The binder covers a stretch of short strands and connecting loops at the start of the target chain, from galactoside O-acetyltransferase. This surface offers backbone groups for hydrogen bonding, among both nonpolar and polar side chains.

Target sequence: MKIGNNVIINSNCLMMARGGITIEDDAMLAANVQLLSNNHDEYDRQVLLCNKITIKKGVWIGAGATILPGVTVGEYAIVGAGAIVTKDVPDYAVVVGSPARVVKTLDKDKF

The binder is a 72-residue minibinder that meets this surface mainly through its second and fifth strands.

Starting sequence: SARKVINEEVKREVLPGDEVKLVVNDNVLTLTIGDRPESFDLTYVLVLQVDYEDDGDHRSVTLILEGEEDSN

Co-folded model of the target and the binder:
């Protein structure tokens, strides 16, 4: 794992880092967050496939959310509670749902 | 102080009124229960699971740390 400064981890979080997990400064994981940087090959299920997760500066991951392998969550983005994030999240975006979709963009000038 | 850990389960009791904080700084996870900090080096950790149990009368925090210490 490669984790910066002032990163808050709440209860019942799971981080699977065989594919790599980078968490930049000031990120916050709410309760029951899963960061999954590894998966299994669809055709050979004993083979482990790895792809790095990057959680950028100031990200807030809502309770019960799951981040899948290879995803970058952009700086100051918010991942809504219970979301399943399958693709990169833009900087300052708020994403919700399964699969997660952008529902608004925050005002970067307020940061 | 930080430490490397492979295949460790760390369970700590949480007394009534104690707050529980987990904060990571520079790959060092600090678990603070009340005013009692304990630190864990995450550099070689490949799986981190944080479990919190509260059954009304009994509270505990369990850290599951699995990882690889050695590089040849």
């Amino acid at each position: 794992m490669k984790i910066g400064n002032n990163v808050i981890i709440n209860s019942n979080c799971l981080m699977m880092a065989r594919g790599g997990i980078t968490i930049e400064d000031d990120a916050m994981l709410a309760a029951n967050v899963q960061l999954l940087s590894n998966n299994h090959d669809e055709y050979d299920r004993q083979v482990l496939l790895c792809n790095k997760i990057t959680i950028k500066k100031g990200v807030w991951i809502g309770a019960g959310a799951t981040i899948l392998p290879g995803v970058t969550v952009g700086e100051y983005a918010i991942v809504g509670a219970g979301a399943i994030v399958t693709k990169d999240v833009p900087d300052y975006a708020v994403v919700v749902g399964s699969p997660a979709r952008v529902v608004k963009t925050l005002d970067k000038d307020k940061f | 102080s930080a430490r490397k850990v492979i295949n460790e389960e760390v369970k700590r009791e949480v007394l009534p009124g104690d707050e529980v904080k987990l904060v990571v700084n520079d790959n060092v996870l600090t678990l603070t229960i009340g005013d009692r900090p304990e630190s864990f080096d995450l550099t070689y950790v490949l799986v981190l699971q944080v479990d919190y149990e509260d059954d009304g009368d009994h509270r505990s925090v369990t850290l599951i740390l699995e990882g690889e210490e050695d590089s040849n």

Every structure and every effect on binding described here is computed rather than measured. Each variant is made from, and compared with, the best design so far, called the working design.

## V23W

What does V23W do in the binder's second strand?

It is predicted to weaken binding greatly. Valine rests against target N6, whereas the tryptophan variant cannot be placed reliably on the target. The large ring may be hard to accommodate here.

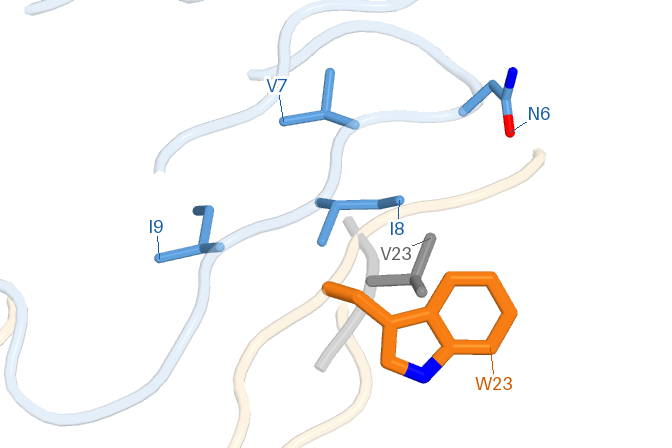
V23W near target N6, V7, I8 and I9, with the old side chain gray, the new one orange and target residues blue. Each close-up shows one of several predicted models, with close polar atoms joined by dashes; only those that persist from model to model count as bonds in the text.

## L42P and D51G

How does the binder fare with L42P in a loop and D51G in its fifth strand?

The modelled interaction gets much weaker. Originally, L42 grazes target M1 and I3, and D51 grazes target N12; the variant yields no dependable complex. Proline restricts the backbone and glycine loosens it, so either could disturb the fold.

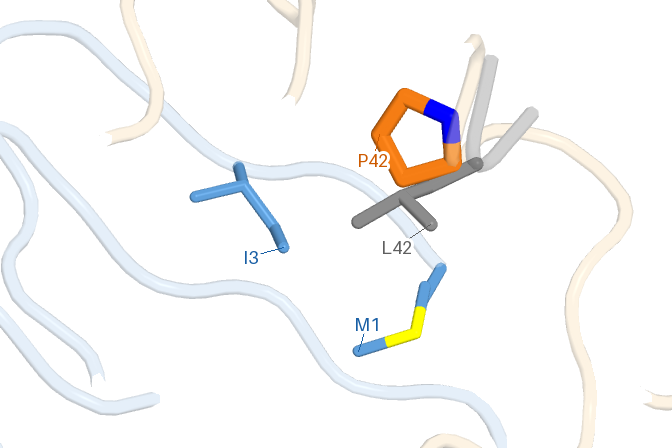
L42P beside target M1 and I3.

## L48K

What follows when L48K puts a charge on the binder's fifth strand?

The mutation is predicted to be very harmful. Leucine lies against target M15 while their backbones hydrogen-bond, but with lysine no trustworthy arrangement emerges. A charged tip probably suits this nonpolar neighbor poorly.

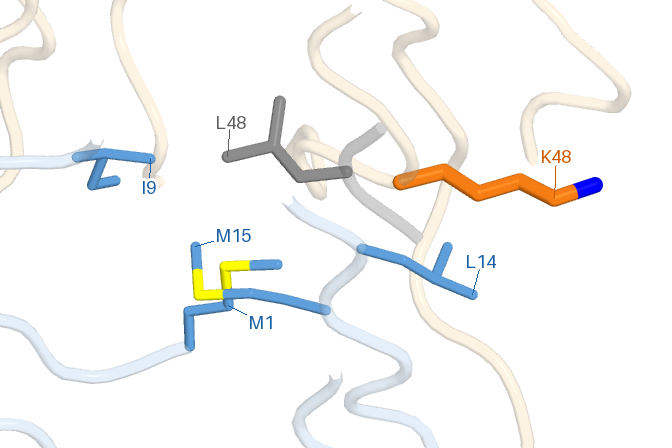
L48K laid onto the earlier design's pose, with target M1, I9, L14 and M15.

## L22F

How does an aromatic ring, through L22F, affect the binder's second strand?

It is predicted to be harmless but brings no gain, so leucine stays. Both residues touch target I9 and share a backbone hydrogen bond with it, although binder V23 loses its contact with target N6.

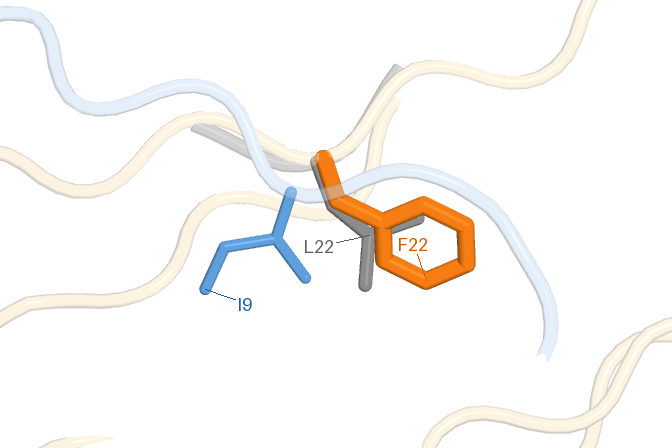
L22F beside target I9.

## L42I

What comes of moving a side-chain branch with L42I in a binder loop?

Predicted binding is about the same, and the mutation is not kept. Either side chain only brushes target M1 and I3. Binder T43 gains a backbone hydrogen bond with target M1, without evident benefit.

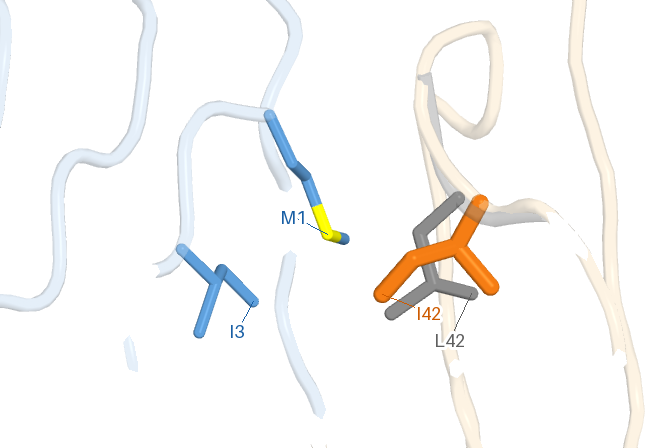
L42I near target M1 and I3.

## V23W and V50M

What happens when V23W in the binder's second strand joins V50M in its fifth?

The pair is predicted to weaken binding severely. V23 had touched target N6, and V50 had paired with the backbone of target N12 and C13; now the binder's placement is uncertain. V23W alone behaves similarly, so methionine's effect remains unknown.

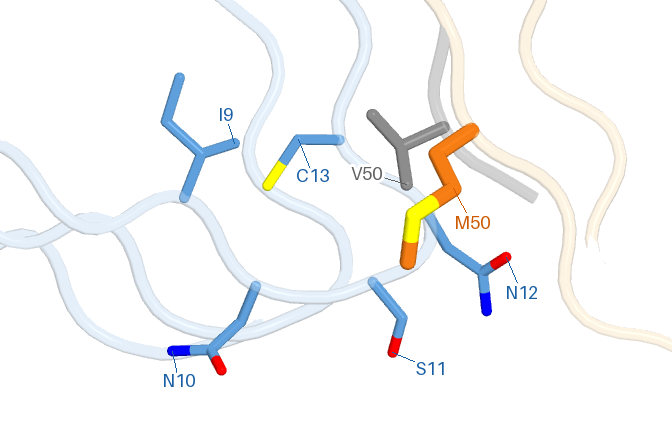
V50M with target I9 through C13.

## Y52D

What is the effect of Y52D on the binder's fifth strand?

The modelled interaction gets much stronger, and Y52D enters the working design. Aspartate keeps tyrosine's contact with target S11 and its backbone hydrogen bond to target N12, and adds a hydrogen bond to S11. A short polar side chain probably fits this polar spot better than a bulky ring.

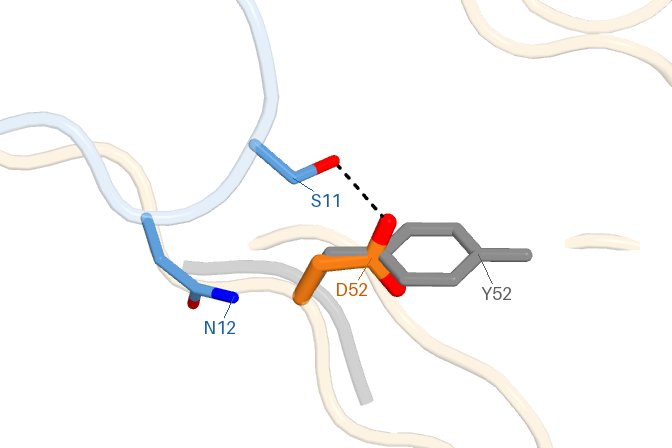
Y52D beside target S11 and N12.

## T43S and L46D

How do the binder's loop mutation T43S and fifth-strand mutation L46D act together?

They are predicted to be neutral, and neither is kept. Serine, like threonine, only skims target M1. Aspartate preserves leucine's backbone pairing with target A17 and contact with target R18, adding a salt bridge to that arginine. The cost of pulling charges away from water may offset their attraction.

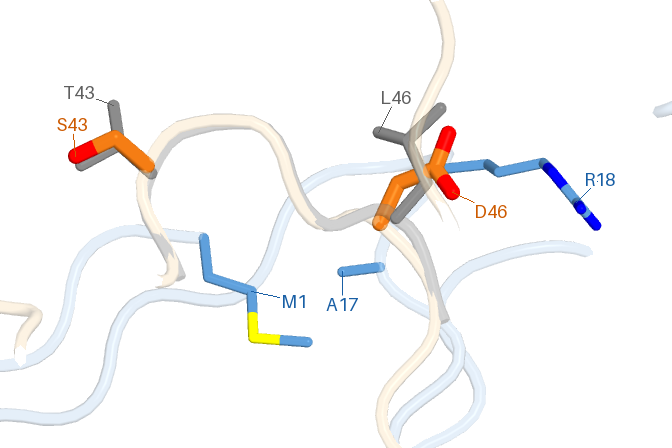
T43S and L46D with target M1, A17 and R18.

## D51I

What does removing a charge with D51I do on the binder's fifth strand?

It is predicted to be helpful and is carried forward. The contacts do not explain why: both residues scarcely reach target N12, and binder L42 loses a contact with target M1. Isoleucine favors strand geometry, so it may steady this segment.

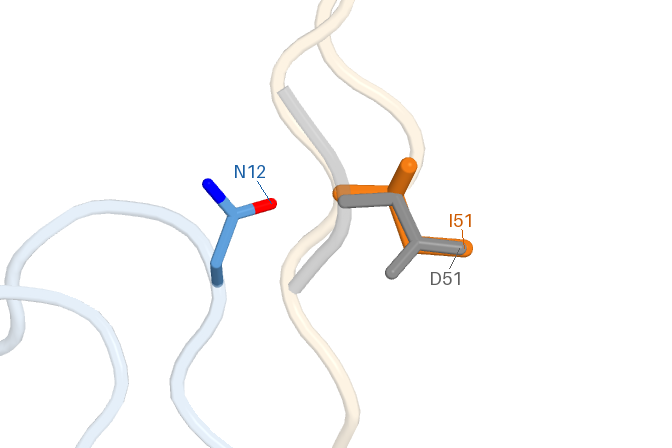
D51I near target N12.

## D26I

How does the same exchange, D26I, play out in the loop after the binder's second strand?

The modelled interaction gets weaker, so aspartate stays. Its backbone hydrogen-bonds to target G4 and N5. Isoleucine keeps the G4 bond and adds one to target I3, but merely leans against N5. Aspartate may better support the shape of this loop.

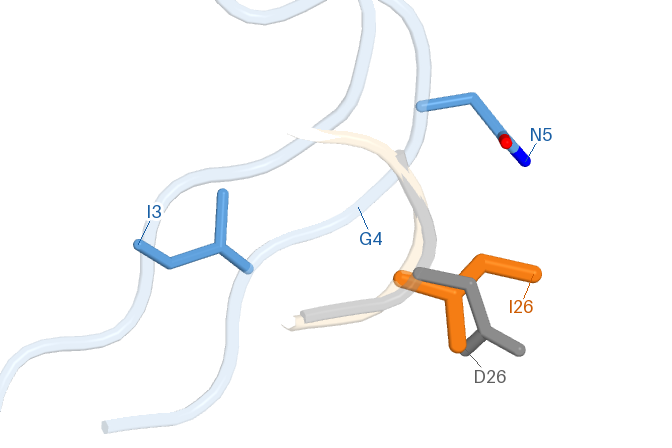
D26I with target I3, G4 and N5.

## V50I and D52T

What results from combining V50I and D52T on the binder's fifth strand?

Together they are predicted to be harmless, with no advantage, and the working design is unchanged. Isoleucine retains valine's contacts with target S11, N12 and C13 and also reaches target I9. Threonine still touches S11 but trades the hydrogen bond to it for another to N12. The two effects could be small, or could cancel.

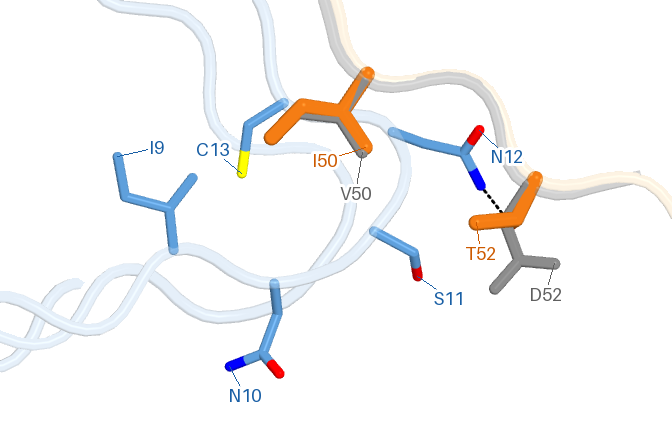
V50I and D52T with target I9 through C13.

## L22M and V50I

What if V50I is instead paired with L22M in the binder's second strand?

This pair is predicted to strengthen binding, and both mutations join the working design. Methionine keeps the backbone bond with target I9 but gives up leucine's packing against it, while binder I50 gains contact with I9. The two strands may share this nonpolar residue more comfortably, though neither mutation is tested alone.

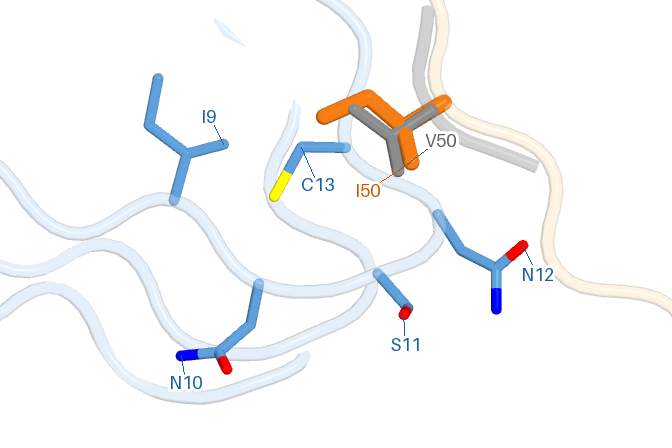
V50I alongside target I9 through C13.

## L46M and D52H

How does the binder respond to L46M and D52H along its fifth strand?

The modelled interaction gets far weaker, and both are set aside. Methionine retains the contacts with target A17 and R18, and histidine those with target S11 and N12, hydrogen bonds included. Binder I50, however, loses touch with S11. Histidine's ring may crowd that spot, but the contacts explain little of so large a change, and either mutation could contribute.

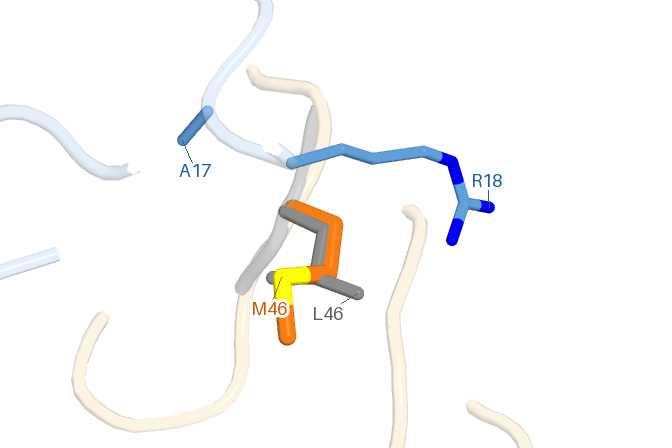
L46M beside target A17 and R18.

## L48V

What does shortening a nonpolar side chain with L48V do on the binder's fifth strand?

It is predicted to weaken binding sharply. Leucine provides packing and backbone pairing with target M15, while the valine variant has no reliably modelled position. Taken with L48K, this suggests that reach and shape matter here along with nonpolar character.

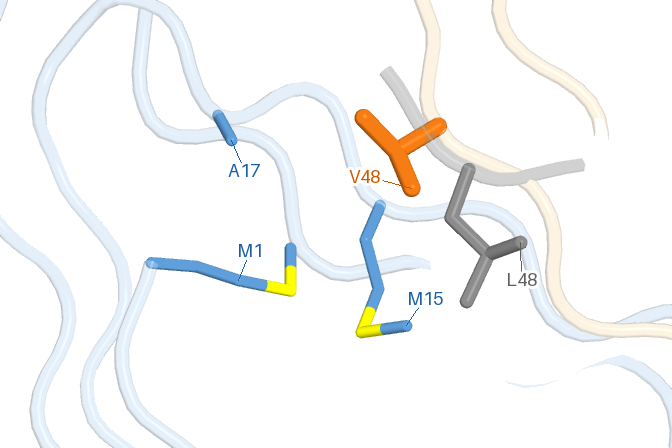
L48V with target M1, M15 and A17.

## V23Y and V24T

What happens with the neighboring mutations V23Y and V24T in the binder's second strand?

They are predicted to be very harmful, so both valines stay. Tyrosine loses the contact with target N6 and only grazes target V7 and I8. Threonine keeps the contacts with target I3, N6 and V7 and gains a hydrogen bond to the backbone of target G4, but no longer touches target I9. Binder V45 also gains packing and a backbone bond with target M1. The lost packing, or bulk at binder position 23, may outweigh these additions.

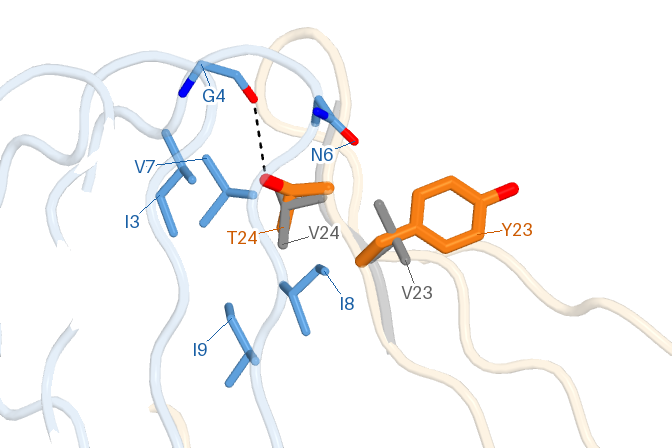
V23Y and V24T with target I3, G4 and N6 through I9.

## N27H

What is the effect of N27H in the loop following the binder's second strand?

The modelled interaction gets weaker, and asparagine is retained. Its side chain hydrogen-bonds to the backbone of target M1 and I3. Histidine keeps only the backbone pairing with I3 and settles against target K2, which apparently does not replace those bonds.

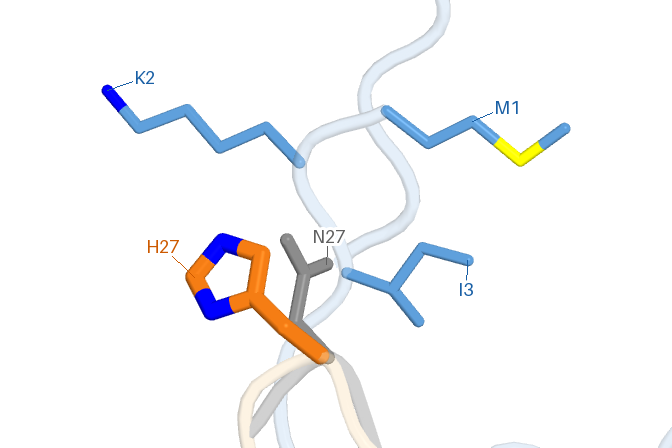
N27H with target M1, K2 and I3.

## What this target wants

The best design overall carries L22M, V50I, D51I and Y52D. It is predicted to bind much more strongly than the start, and its interface is modelled with confidence.

Final sequence: SARKVINEEVKREVLPGDEVKMVVNDNVLTLTIGDRPESFDLTYVLVLQIIDEDDGDHRSVTLILEGEEDSN

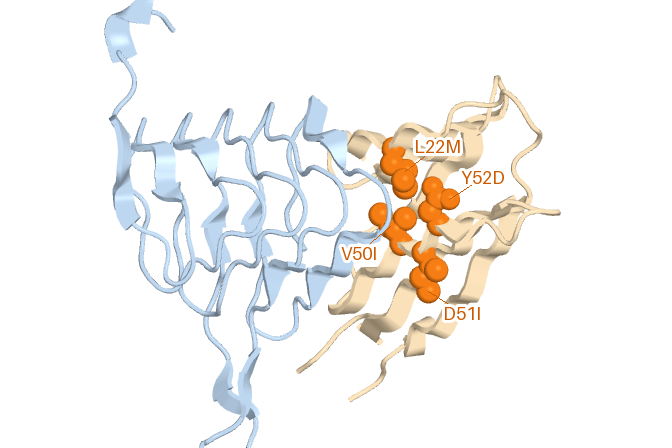
The final complex, with the target pale blue, the binder pale orange and side chains that differ from the start as orange spheres.

The predictions favor a binder that pairs with the target's backbone through positions 22 and 24 on one strand and 46, 48 and 50 on another. They favor leucine at binder position 48 against target M15, valines at 23 and 24, and methionine at 22 together with isoleucine at 50 near target I9. Isoleucine is preferred to aspartate at binder position 51, despite little contact.

Along the target's loops, the models prefer small polar binder residues: aspartate at 52 beside target S11 and N12, aspartate at 26, and asparagine at 27. They disfavor lysine or valine at 48, isoleucine at 26, histidine at 27, variants with rings at 23 or 52, and proline at 42 combined with glycine at 51. An added salt bridge or hydrogen bond does not by itself ensure stronger predicted binding.